Shaping a minibinder against superoxide reductase

The surface this binder covers on superoxide reductase from Enterobacterales is a patch of beta strands bordered by loops, some rich in proline and others in charged residues. The binder, 89 residues long, lays its second and third helices across it.

The target sequence: MLTRNKNADGRGVGHKTSTRVRNSTKPTFSTAAPAFYRCSRCRRLLVQQFAGQGTLSIICCGEPMVELKPHEPTDAAAEQHLPAMVVSGGFESNALSVTVGAPPHPMDGEHHLEWIYLYTFQGGQIKFIAPGDKPSAIFSLAESDAYVYCDRAVCKGNQCKFNCKRGFTAYAYCNRHGLWKNTF

The starting binder: GISYEDALEAFEELLKILLKRGLIDEKRRIQFEHNFKVIYMVNGDIRETLERELDHILDYLEHSDEHFDDDIIDDVYDLIEDVKDEVLN

This is the structural model for those sequences.
């Protein structure tokens, strides 16, 4: 077995343990990408995570809910609104951080992100954030979502090639500028 | 040490070459540039950021649905190594 270098001795018991699924076959997505609907009057949010066969019309407050259409990376204002995924944690802290904007998206009372959603192989996670929070969220990855494709025995967040999360999509909703997405 | 501006410029120039060769599209070029900026903003280590994101480009192309020929992948590997040598040494 190839040992780790001298500074991060991985020869001890437990140092090579990983919660990530290591396999030769990349998982497929269990569902299509989510759709998001918002009521224009009461601001109710619905997330469609598993598409049906029929036409969907959802009534809220007497009106059809508005489907949020994500902006594209080529759209104006993308620099502050595009989410980016940064893998974090070791094998036992398998996590993915989503950070929105470079420079960071504002998080004040008048202009802020309301939530971040991560679409993965096995489904999706949503995290609500509030004014004063950082424009970011951390998502745990387990089971099929912990799939690893890299030559490393131990995941070191900032040294990860990030390729093991190809196809994941992060969505971010800005109260003033709507829904944005980016796929890794 | 190397500057963020110089490293970003070299990274952006590589992305323009890949775009001109049809190896990435405009959406992907923007994604790679954005990832570079965010990752540097989070960790503050420009050497690690450049090395990591250059390797990320190669991994992306190796696993692309376009199934680029090995000689194309080898050419990109050489370009990436040239950038590393020019900027990090």
């Amino acid at each position: 077995m190839l040992t780790r270098n001298k500074n991060a001795d991985g020869r001890g018991v437990g140092h090579k343990t990983s919660t990530r699924v290591r396999n030769s076959t990349k998982p497929t997505f269990s569902t299509a990408a989510p759709a998001f609907y918002r009521c224009s009057r009461c601001r109710r949010l619905l997330v469609q995570q598993f598409a049906g066969q029929g036409t969907l019309s959802i009534i809220c407050c007497g009106e059809p809910m508005v489907e949020l259409k994500p902006h594209e990376p080529t759209d104006a204002a993308a620099e502050q609104h595009l989410p980016a995924m940064v893998v974090s944690g070791g094998f036992e802290s398998n996590a993915l951080s989503v950070t929105v904007g470079a420079p960071p998206h504002p998080m004040d009372g008048e202009h802020h992100l309301e939530w971040i959603y991560l679409y993965t192989f096995q489904g999706g996670q949503i995290k609500f954030i509030a004014p004063g929070d950082k424009p970011s969220a951390i998502f745990s990855l387990a089971e099929s979502d912990a799939y690893v494709y890299c030559d490393r025995a131990v995941c070191k967040g900032n040294q990860c090639k990030f390729n093991c999360k190809r196809g994941f999509t992060a969505y971010a909703y800005c109260n003033r500028h709507g829904l944005w997405k980016n796929t890794f | 040490g190397i500057s963020y501006e110089d490293a970003l410029e070299a990274f952006e120039e590589l992305l323009k070459i890949l775009l001109k060769r049809g190896l990435i599209d405009e959406k992907r070029r923007i994604q790679f540039e954005h990832n570079f900026k965010v990752i540097y903003m989070v960790n503050g280590d420009i050497r690690e950021t450049l090395e990591r994101e250059l390797d990320h480009i190669l991994d992306y192309l190796e696993h692309s649905d376009e199934h680029f020929d090995d000689d194309i992948i080898d050419d990109v590997y050489d370009l990436i190594e040239d950038v590393k040598d020019e900027v990090l040494n």

Every structure and binding outcome here is a computational prediction, and nothing was measured in an assay. Each design is built from, and compared with, the best one so far, called the working design.

The first design is I30K+H63M, and predicted affinity falls. Binder I30 originally rests against target P73 and T74, while binder H63 lies against target R166 and forms a backbone hydrogen bond with it. The variant has no reliable modelled placement, and either change could be responsible.

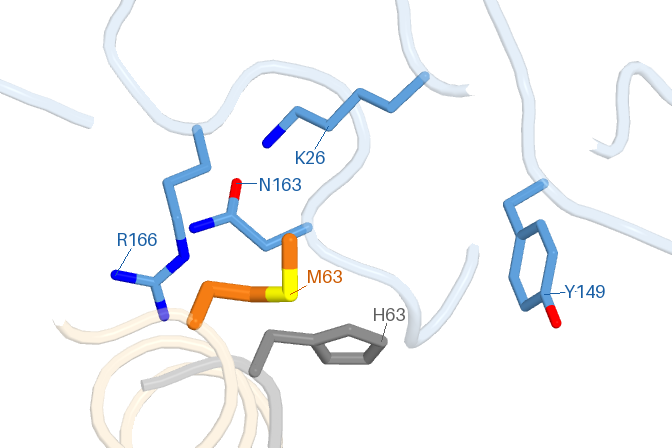
H63M near target Y149, N163 and R166, with the old side chain in gray, the new one in orange and target residues in blue. The close-ups each come from a single predicted structure, whose polar contacts are dashed; the text counts only contacts that most of the models share.

N35V+H56E leaves predicted affinity about level. The valine settles against target A84, which the asparagine only grazed, and position 56 trades packing on target F184 for a salt bridge with R166. Among other adjustments, binder E62 comes close to the similarly charged target D151. Gains and losses may cancel, and the starting binder stays.

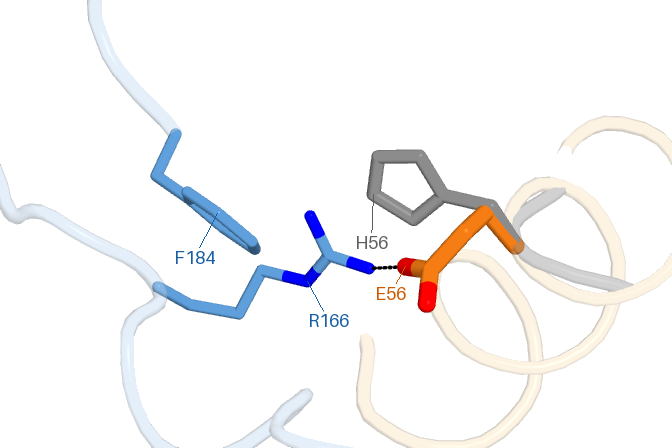
H56E with target R166 and F184, the old binder overlaid on the new pose.

With R52Q, predicted affinity rises. The arginine lay against target N158 and hydrogen bonded to its backbone, whereas the glutamine meets target F162 as the binder shifts. A shorter, neutral side chain may sit more comfortably beside this lysine-rich loop. R52Q enters the working design.

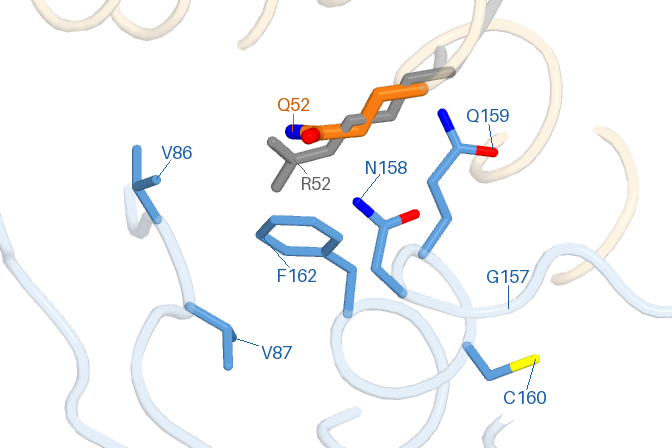
R52Q among target V86, V87, N158 and F162.

The predicted effect of V42H is negative. Both side chains only brush target T99. The binder moves, bringing its N35 onto target F184 and its M41 onto target A102, so the contacts offer no clear explanation for the loss.

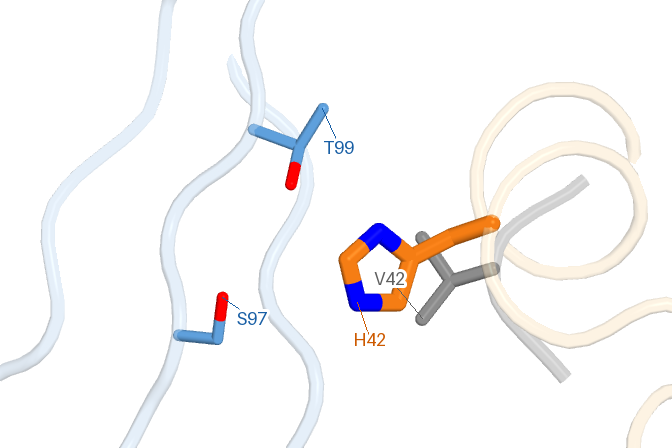
V42H beside target S97 and T99.

H63W makes predicted affinity fall sharply. The histidine has only a glancing contact with target R166 at this stage, yet with tryptophan the binder cannot be placed with confidence. The larger ring may simply not fit.

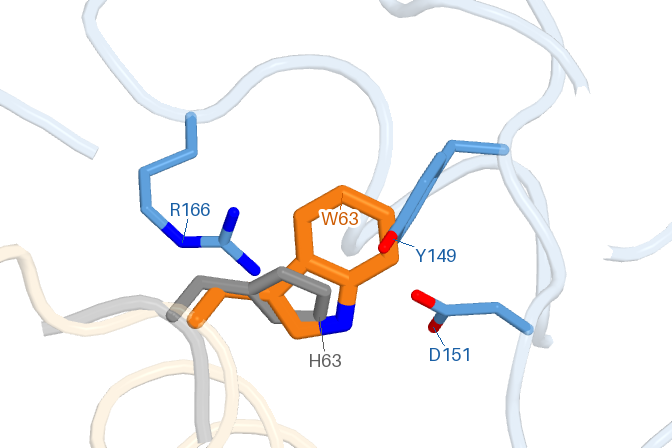
H63W near target Y149, D151 and R166, the variant overlaid on the earlier design's pose.

For M41W+D59Q, the predicted effect is negative. Tryptophan keeps the methionine's contact with target P104, while position 59 slides from target N163 to C164 in a shifted pose. The cost could come from added bulk, a lost negative charge or both.

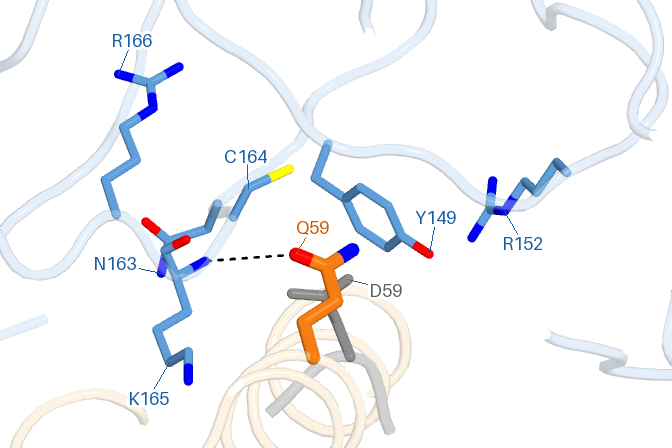
D59Q with target R152, N163, C164 and R166.

Predicted affinity falls with D55R. The aspartate sat at the fringe of target R152 and N163, and the arginine, with the binder repositioned, forms a salt bridge to target D151 and leans on C164. That looks attractive, but a positive charge may be unwelcome so near target R152 and K156.

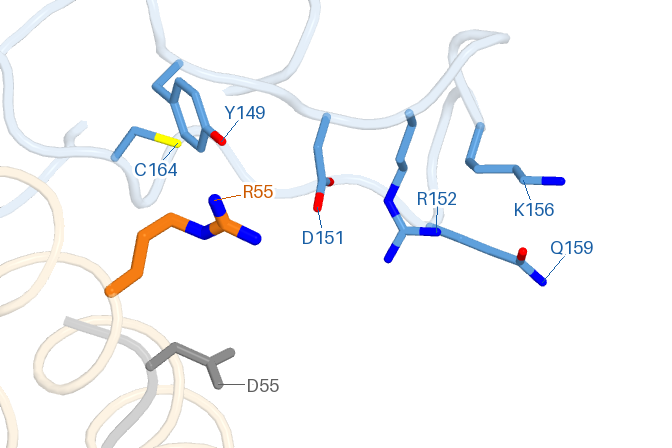
D55R among target D151, R152, K156 and C164.

I30W+E51D has a strongly negative predicted effect. Binder I30 had been seated on target P73 and T74, while binder E51 scarcely reached target Q159, and no dependable pose emerges for the variant. The tryptophan is the likelier cause, though this pair cannot establish that.

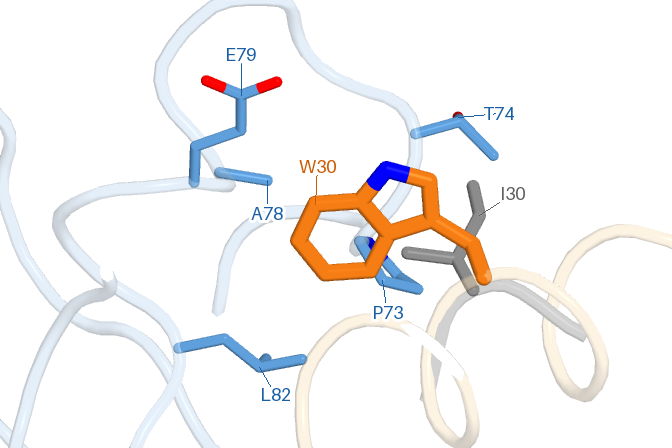
I30W near target P73, T74, E79 and L82.

With M41T, predicted affinity drops steeply. Methionine reached target P104, and the threonine variant has no convincing placement. A short, branched side chain probably cannot span that gap, and threonine is also less suited to a helix.

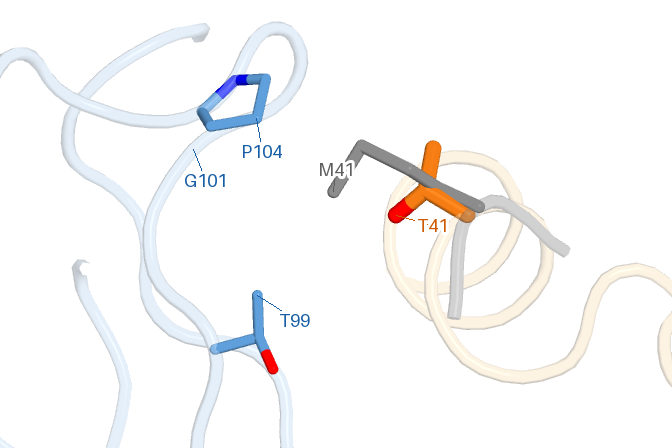
M41T beside target T99, G101 and P104.

H56Q lowers predicted affinity. Glutamine lies against target F184 as histidine did, although the binder shifts. It may cover the aromatic ring less well, but the contacts alone do not show why.

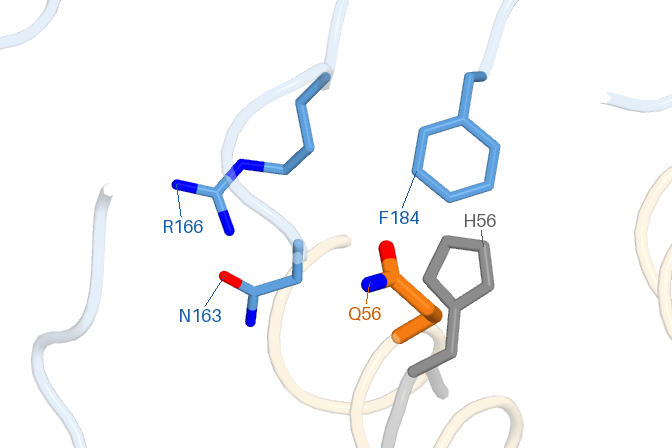
H56Q with target N163, R166 and F184.

The predicted effect of M41Q is positive. Glutamine retains the contact with target P104, adds one with A102 and hydrogen bonds to the backbone of target G101. As the pose adjusts, binder E62 also gains a salt bridge with target R152. Glutamine seems to offer methionine's reach plus a polar tip suited to the loop's backbone, and it joins R52Q in the working design.

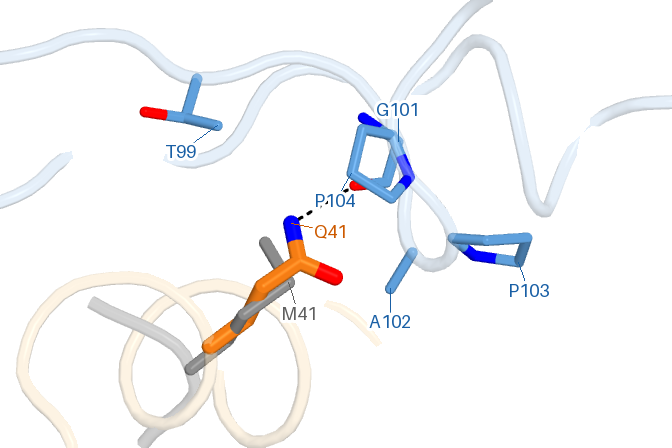
M41Q alongside target G101, A102, P103 and P104.

Next is D59N, and predicted affinity falls. In the working design, the aspartate now forms a salt bridge with target R166. Asparagine rests against target K165 instead, and the bridge between binder D55 and target R152 also disappears. Since the two side chains are nearly the same shape, the missing charge is the likely reason.

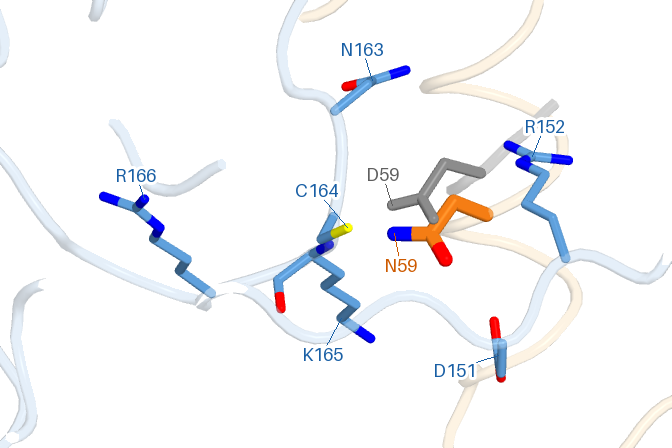
D59N among target R152, K165 and R166.

I39R+H56R raises predicted affinity. Position 39 stays against target V86, and position 56 keeps target F184 while gaining a hydrogen bond to the backbone of target M85. Arginine's long stem can cover nonpolar surface while its tip donates hydrogen bonds. That may explain the gain, but neither change is tested alone. Both are carried forward.

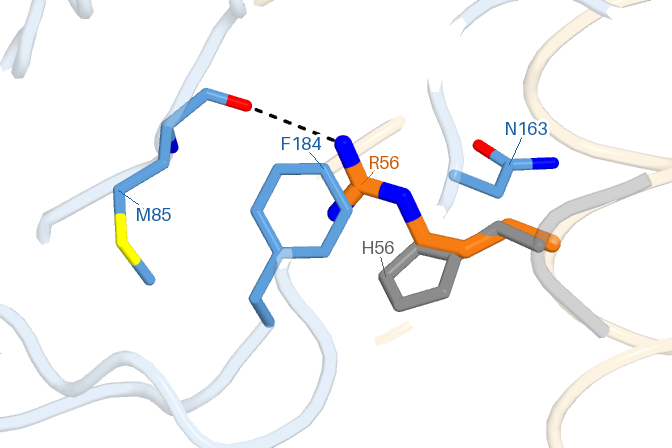
H56R with target M85, N163 and F184.

I30W on its own sends predicted affinity far down. Where isoleucine fitted against target P73 and T74, tryptophan again leaves the binder without a trustworthy pose. This time the change is isolated, which suggests that the site has little room for a large ring.

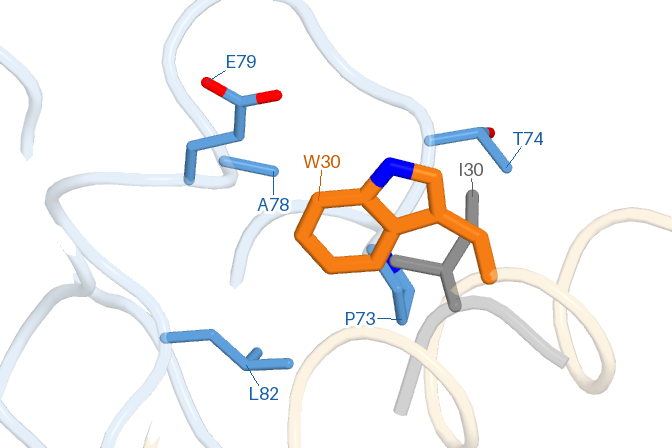
I30W beside target P73, T74, A78 and L82.

For E62D, the predicted effect is negative. The salt bridge to target R152 gives way to a hydrogen bond with the backbone of target A153, and binder Q52 loses touch with target K161. The charge is unchanged, so glutamate's extra carbon probably supplies necessary reach.

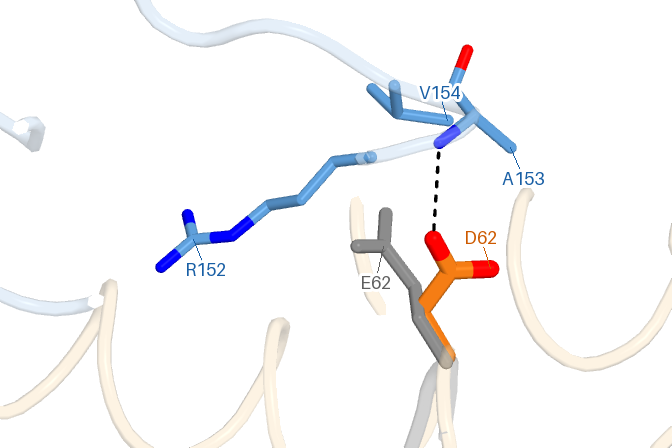
E62D with target R152, A153 and V154, the old binder overlaid on the new pose.

Predicted affinity falls with E62K. Lysine gives up the bridge to target R152 and only skims target D151. Binder D59 escapes the like charge of target D151 but loses its bridge to R166, and binder H63 comes away from target D151. Reversing one charge appears to loosen a whole network.

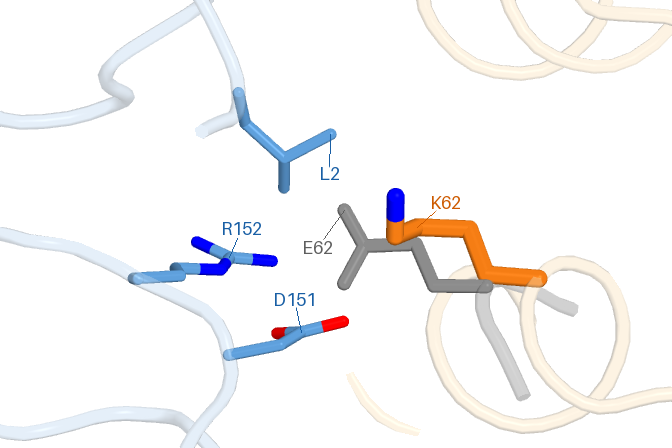
E62K near target D151 and R152.

L58D leaves predicted affinity essentially unchanged. Leucine hardly engaged target R152 and K156, whereas aspartate forms salt bridges with both, and binder Q52, D55 and D59 pick up contacts too. The cost of drawing charges out of water, or of crowding acids on one helix, may offset these additions. The change is not kept.

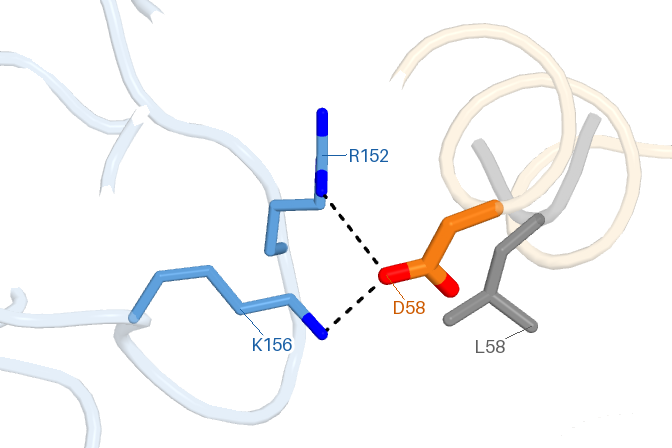
L58D with target R152 and K156.

The best design overall is I39R+M41Q+R52Q+H56R. Its predicted affinity is far above that of the starting binder, and its interface is modelled with confidence.

Its sequence: GISYEDALEAFEELLKILLKRGLIDEKRRIQFEHNFKVRYQVNGDIRETLEQELDRILDYLEHSDEHFDDDIIDDVYDLIEDVKDEVLN

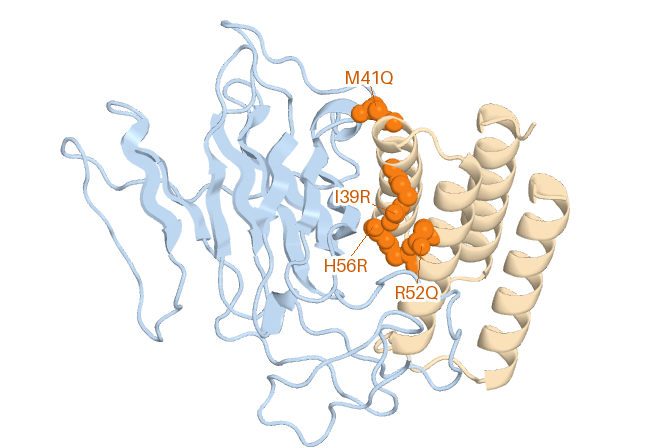
The final complex, with the target in pale blue, the binder in pale orange and side chains that differ from the start as orange spheres.

Along the binder's second helix, the predictions favor a close fit to the target's strands and proline-bearing loops. Binder I30 suits target P73 and T74, and position 41 does best with glutamine, which reaches target P104 and bonds to the G101 backbone. Binder H34 on target L82 and V38 on target A84 and T99 also support the interface, though neither was varied.

Along the third helix, they favor neutral glutamine at 52 and acidic side chains at 55, 59 and 62 facing target R152 and R166, with glutamate's length at 62 and histidine retained at 63. Arginines at binder 56 and 39, over target F184 and V86, are favored as a pair. The predictions argue most strongly against tryptophan at 30 or 63 and threonine at 41, and also against histidine at 42, glutamine at 56, and neutralizing or reversing the acids. On this surface, an extra salt bridge is not enough by itself to raise predicted affinity.